Biochemist: The target is an HTH arsR-type domain-containing protein from a Thermoprotei archaeon.

Target sequence: MKEVERDWEMEEEEWEEPELEEEERELVTDADVLAAEALTNRRLLTLLLMLASGPKYASSIAEVIPHSTAHRLLRKLEEFGVVASYKGVDGRRRYYKLTERGEAVLNNVTRVLRNYVAKLFRKYGKRVSSGYILEPGLLKKAVEEQLGVPLSLIVGFLGLSVYKYYGEEVYLLEER

Starting minibinder: QVKLSDILDVDVSTPEGQREFRRLVREAIRDGDMSPEQKASLRRALRAAKTDKEYRLPVAEFLFDYFASQ

Modelled complex:
């Protein structure tokens, strides 16, 4: 009866259509799909943001991401042609570097992260004539609470600068 | 309350992770301060993503927009 199937089945109908069967075996094949996975997996996002700042040894990545997770993600990214590994100058360690395909994945990640940060400035920041300013501590709390990623990686990735405003250090988002 | 970091913690490369991702998103709709218009937009994006993998990016963009507004 319709009455018995009310809220639960309406919500189930909206959410539980069998997307799983169509996608259980095919996870990611192109840059847009991989960018979406990075945006919904904080460890993959962290890894890509670290690599966006330049090549990294696996040991450096393992200082931020659990070792087994870092190994698994790097292998996956290598299989998809997003990163490549090389022997380091000491001949013992391998380092990882984004490929051209990896940079293409980051294009979509960059756009989404810039918009996200801009909304944080509008929400938590103070309007000034050139845009919005936001205290570094407030930005850190908001980003790390919601994303679970070190703010320094976001700041570095987006190229945000610290400015002085009435004697205090702030980040500035320029807008009309 | 479901946080964006909870959703980002999910490994969507596995079928189990995809199920958990969808569960967390559904829970966020129920627990959050999402407007009827936002709910309708998210439902449309999720339906599109079921048939075309490139539509997963719009879902991610929606989630980032939503949580930035919370």
């Amino acid at each position: 009866m319709k009455e018995v199937e009310r809220d639960w089945e309406m919500e189930e109908e909206e959410w539980e259509e069998p997307e799983l069967e169509e996608e259980e075996r095919e996870l990611v094949t192109d840059a847009d799909v991989l960018a979406a996975e990075a945006l919904t997996n904080r460890r993959l996002l962290t890894l890509l943001l670290m690599l966006a700042s330049g090549p990294k040894y696996a040991s450096s990545i393992a200082e931020v991401i659990p070792h087994s997770t870092a190994h698994r993600l790097l292998r996956k990214l290598e299989e998809f042609g997003v990163v490549a590994s090389y022997k380091g100058v000491d001949g013992r360690r391998r380092y990882y570097k984004l490929t051209e395909r990896g940079e293409a994945v980051l294009n979509n990640v960059t756009r989404v992260l810039r918009n996200y940060v801009a909304k944080l400035f509008r929400k938590y920041g103070k309007r000034v004539s050139s845009g919005y300013i936001l205290e570094p501590g407030l930005l850190k709390k908001a980003v790390e609470e919601q994303l679970g990623v070190p703010l320094s990686l976001i700041v570095g990735f987006l190229g945000l600068s610290v400015y002085k405003y009435y004697g205090e250090e702030v980040y500035l988002l320029e807008e009309r | 309350q479901v946080k964006l970091s909870d959703i980002l913690d999910v490994d969507v490369s596995t079928p189990e992770g995809q199920r958990e991702f969808r569960r967390l998103v559904r829970e966020a709709i129920r627990d959050g301060d999402m407007s009827p218009e936002q709910k309708a937009s998210l439902r449309r994006a999720l339906r599109a993503a079921k048939t075309d993998k490139e539509y997963r990016l719009p879902v991610a963009e929606f989630l980032f927009d939503y949580f930035a507004s919370q």

Structural biologist: All structures and binding changes here are computed predictions, unconfirmed by measurement.

Biochemist: The first mutant combines L4N and F64Y. In binder helix 1, L4 rests against target Q146 and L147; in helix 4, F64 meets target L39, V112, L113, Y116 and L147. Does it bind more tightly than the parent sequence?

Structural biologist: No, less tightly by prediction, so both edits are dropped. No reliable pose emerges. Adding polarity against a largely hydrophobic surface may be costly, though neither edit can be blamed alone.

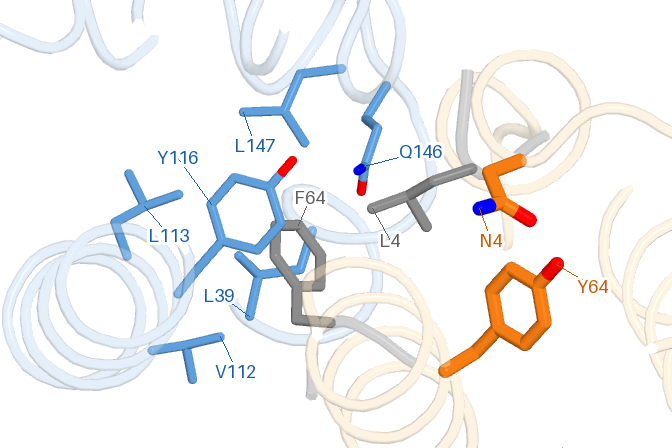
L4N and F64Y overlaid on the parent pose (old side chains gray, new orange), with target L39, V112, Y116, Q146 and L147 in blue. Dashes in these pictures mark polar contacts in a single prediction; the text follows the consensus of the predictions, so the two can differ.

Biochemist: A60, in binder helix 4, touches target L39. Is the binder improved by A60N?

Structural biologist: It appears not; predicted binding worsens. The binder cannot be placed with confidence. Asparagine is probably too large or polar to sit against that leucine.

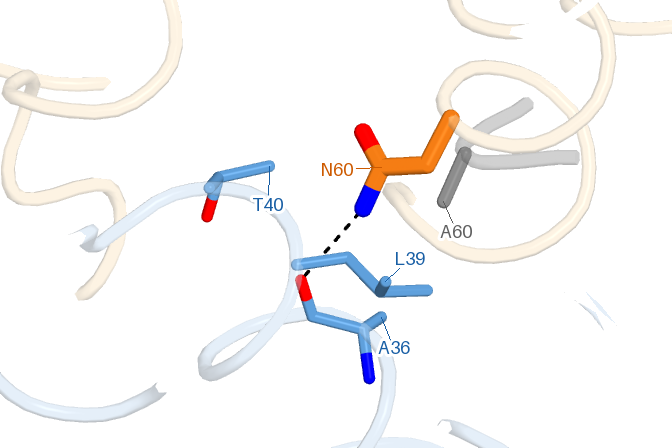
A60N, with target A36, L39 and T40.

Biochemist: Q18, in binder helix 2, has no consistent target contact. True or false: with Q18E, the binder no longer binds as well as the parent sequence.

Structural biologist: False; it is predicted to bind far better, and becomes the parent sequence. E18 has no steady partner either. Elsewhere, binder D11 gains a hydrogen bond to target N41, while binder S5 loses one to the target's E145 backbone. These contacts don't readily explain so large a gain.

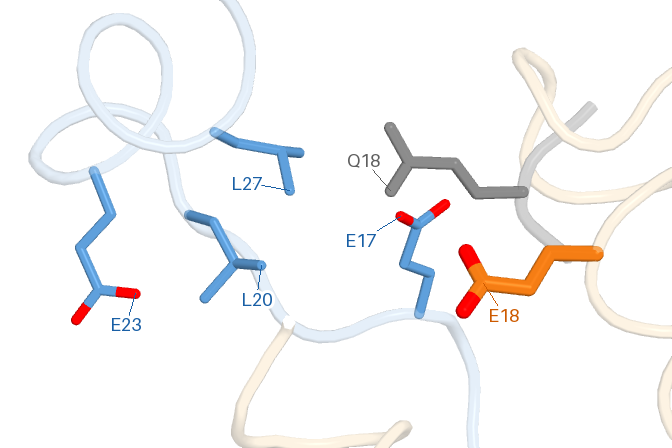
Q18E, with target E17, L20, E23 and L27.

Biochemist: D9, in binder helix 1, forms a salt bridge with target R42. Is the D9G mutant a stronger binder?

Structural biologist: No, it is modelled as weaker. Glycine only grazes R42 and the pose shifts, bringing binder S5 against target Q146 and breaking binder D11's bond to target N41. Losing the charge pair probably matters, and glycine may also loosen the helix.

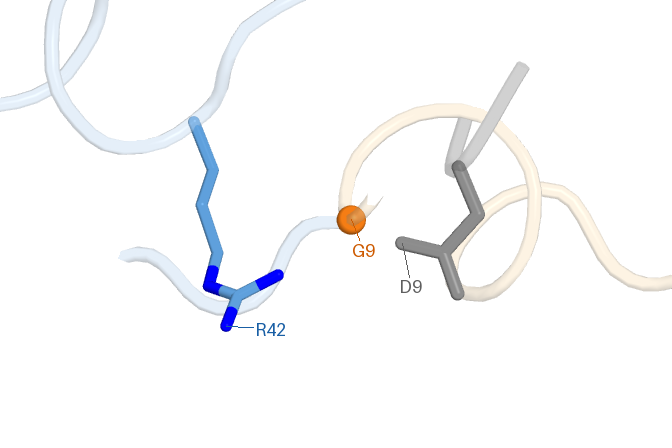
D9G, with target R42.

Biochemist: L8, in binder helix 1, lies against target T40, R42 and L147, with a backbone hydrogen bond to R42; binder E18 lacks a steady partner. How do L8M and E18H together affect the thermodynamic favourability of binding?

Structural biologist: It is predicted to go down. Methionine keeps those contacts and adds target N41 and L45, while histidine finds no lasting partner. The pose shifts, and despite some new contacts, binder D11 loses target N41 and R72, and binder V12 loses target E37. Those losses may outweigh the gains, but this mutant cannot separate the two edits.

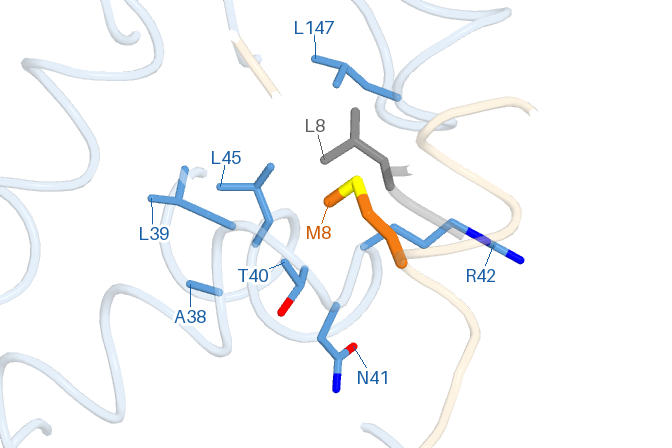
L8M, with target T40, N41, R42, L45 and L147.

Biochemist: Binder loop residue D11 hydrogen-bonds to target N41 and pairs with target R72. R43, in binder helix 3, makes no regular contact. Would D11Y with R43Y help or hurt the interaction?

Structural biologist: Hurt, and badly, in the prediction. There is no dependable pose. Removing the aspartate's salt bridge is a plausible cause, though R43Y may contribute.

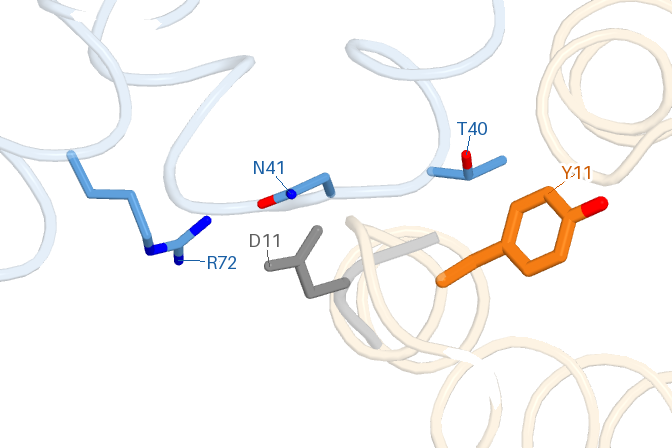
D11Y overlaid on the parent pose, with target T40, N41 and R72.

Biochemist: In binder helix 4, E61 forms a salt bridge with target R111 and touches V112, while F64 covers target L39, V112, L113, Y116 and L147. With E61D and F64D, is binding tighter than for the parent sequence?

Structural biologist: No, it is computed to be far weaker. The binder adopts a different pose, its D61 brushing target S68 and its D64 touching target P66 and H67 and hydrogen-bonding to H67 and S68. The hydrophobic patch probably rejects a charge, and the shorter D61 may not reach its former partner.

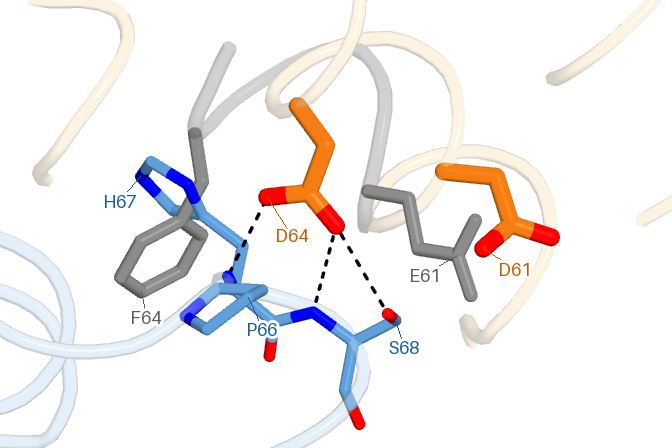
E61D and F64D, the parent overlaid on the new pose, with target P66, H67 and S68.

Biochemist: Binder A60, which sits against target L39, comes up again, now with Q18E present. Is this binder improved by A60N?

Structural biologist: It appears not; predicted binding worsens sharply. Again no convincing pose forms, suggesting that this spot needs something small and nonpolar.

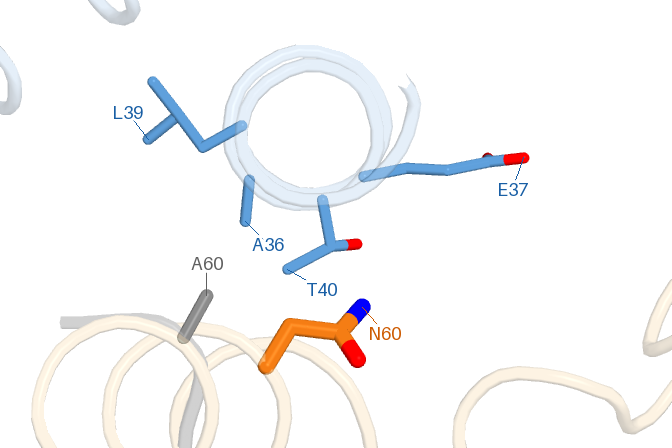
A60N, with target A36, E37, L39 and T40.

Biochemist: Binder L8 touches target T40, R42 and L147, while F62, in binder helix 4, has no stable target contact. True or false: with L8M and F62L, binding falls short of the parent sequence's.

Structural biologist: False; predicted binding improves, and both edits join the parent sequence. Methionine adds target L39 and keeps the backbone bond to R42. Binder S5 and I7 gain packing against target Q146 and T40 respectively, while binder L57 loses target A35 and binder F64 loses target L113. The longer, flexible methionine may fit better, though F62L could share the credit.

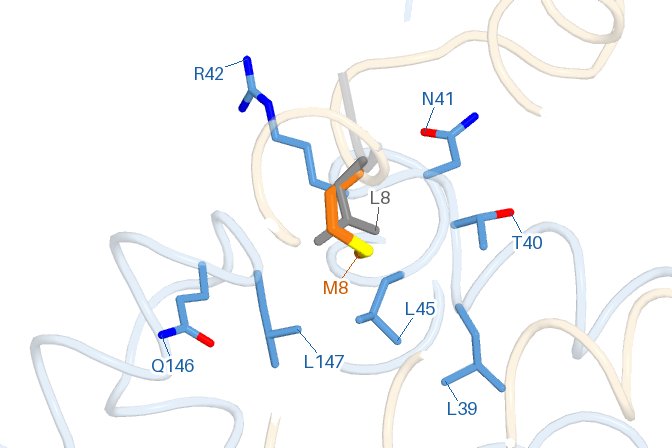
L8M, the parent overlaid on the new pose, with target L39, T40, R42 and L147.

Biochemist: L57, in binder helix 4, nestles against target D32, A36 and N108. Is the L57D mutant a stronger binder?

Structural biologist: No, it is expected to be far weaker, and its placement is uncertain. Aspartate likely sacrifices nonpolar packing while putting a negative charge beside target D32.

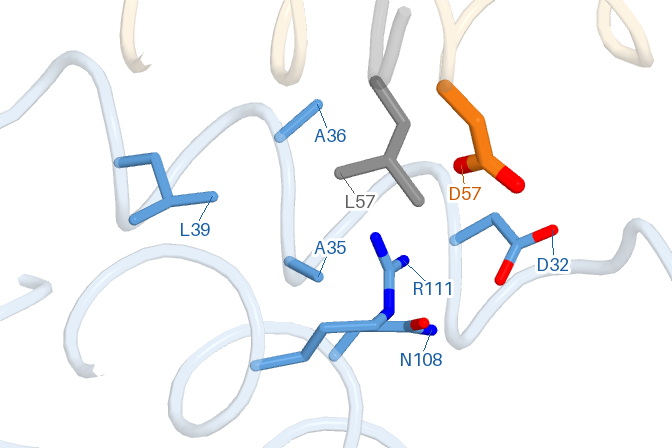
L57D overlaid on the parent pose, with target D32, A35, A36 and N108.

Biochemist: D65, in binder helix 4, makes a salt bridge with target K119. How does D65N affect the favourability of binding?

Structural biologist: It is essentially unaffected in the prediction, so the parent sequence keeps D65. Asparagine hydrogen-bonds to target N115 and K119, which may compensate for the lost charge pair.

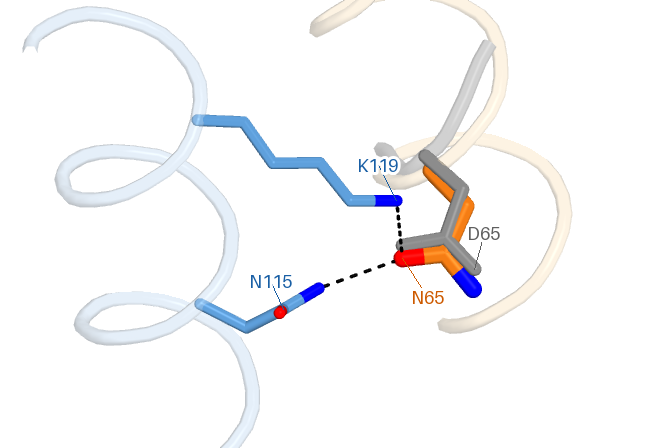
D65N, with target N115 and K119.

Biochemist: Back to binder L57, against target D32, A36 and N108. Would L57I help or hurt?

Structural biologist: Hurt, as modelled. Isoleucine touches target A35 and A36 but loses D32 and N108. It branches closer to the backbone than leucine, so shape seems to matter as well as hydrophobicity.

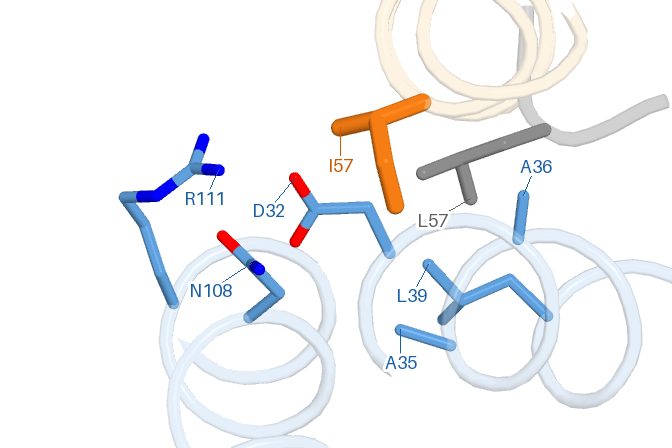
L57I, with target D32, A35, A36 and N108.

Biochemist: Binder M8 contacts target L39, T40, R42 and L147. Does the M8L mutant bind more tightly than the parent sequence?

Structural biologist: No, it is predicted to bind less tightly. Leucine keeps the backbone bond but loses target L39. Binder L4, S5 and I7 also lose packing against target Y116, Q146 and T40, respectively, although binder F67 gains a backbone hydrogen bond to target Q146. Since F62L stays, this isolates a benefit from methionine, probably its reach.

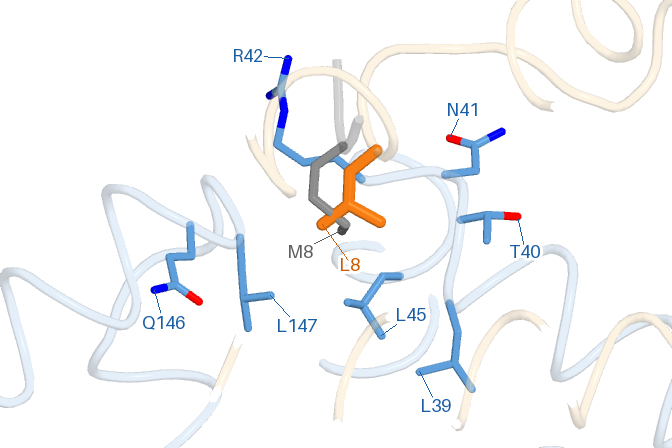
M8L, with target L39, T40, R42 and L147.

Biochemist: Binder F64 now lies against target L39, V112, Y116 and L147. Is the binder improved by F64G?

Structural biologist: It appears not; computed binding worsens greatly, with no trustworthy pose. Removing the ring presumably leaves the hydrophobic patch uncovered, and glycine may destabilize helix 4.

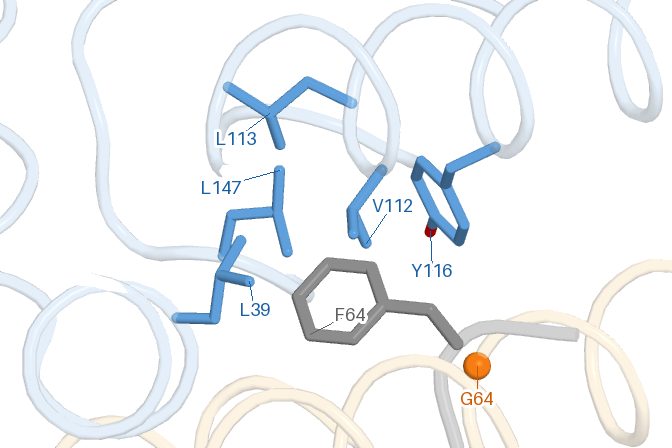
F64G overlaid on the parent pose, with target L39, V112, Y116 and L147.

Biochemist: R56, in binder helix 4, only skims target A36 and E37. True or false: with R56M, the binder no longer binds as well as the parent sequence.

Structural biologist: False; it is predicted to bind better, and the edit is kept. Methionine merely brushes target A36. Binder S5 gains a backbone hydrogen bond to target Q146, binder V12 meets target T40, and binder M8 trades target T40 for L45. The benefit may be indirect, since the new residue's own contact hardly explains it.

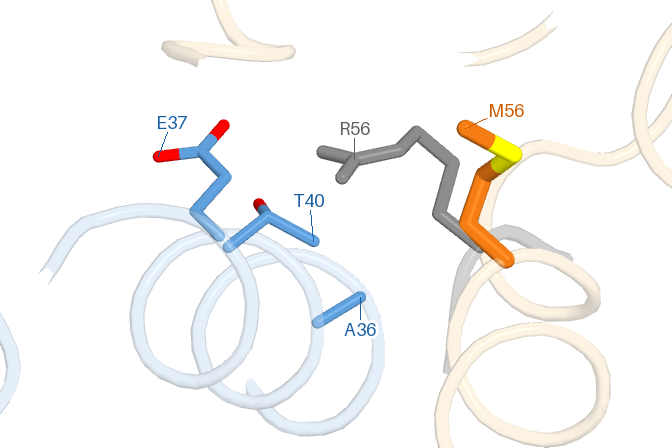
R56M, with target A36, E37 and T40.

Biochemist: Which design is best overall?

Structural biologist: The one carrying L8M, Q18E, R56M and F62L, predicted to bind far better than the start: QVKLSDIMDVDVSTPEGEREFRRLVREAIRDGDMSPEQKASLRRALRAAKTDKEYMLPVAELLFDYFASQ

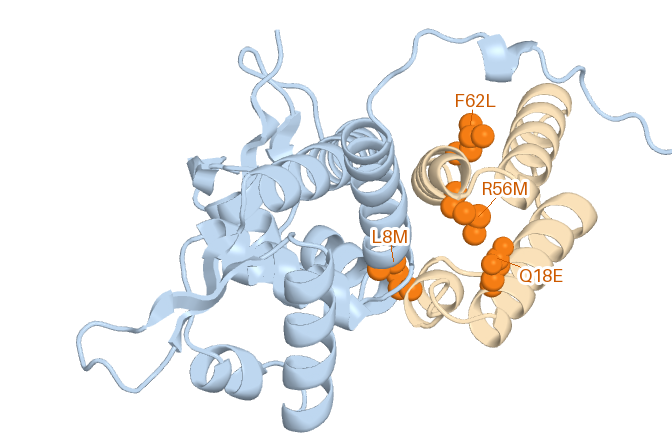
The final complex, with the target pale blue, the binder pale orange and the side chains changed by L8M, Q18E, R56M and F62L as orange spheres.

Biochemist: What does this target want from a binder?

Structural biologist: The predictions favor well-fitted nonpolar side chains on binder helices 1 and 4. That means phenylalanine at 64 against target L39, V112, Y116 and L147, a small alanine at 60 beside target L39, leucine at 57 against target A36 and N108, and methionine at 8 reaching target L39 and L147. Binder L4 adjoins this patch but is never edited alone.

Around that core, they favor an acidic residue at binder position 9 facing target R42. Binder E61 pairs with target R111, though its contribution is not isolated, while position 65 accepts aspartate or asparagine. Glutamate at 18 and methionine at 56 are favored despite little direct contact. The predictions argue against polar or charged replacements in the core, isoleucine at 57, and glycine at 9 or 64.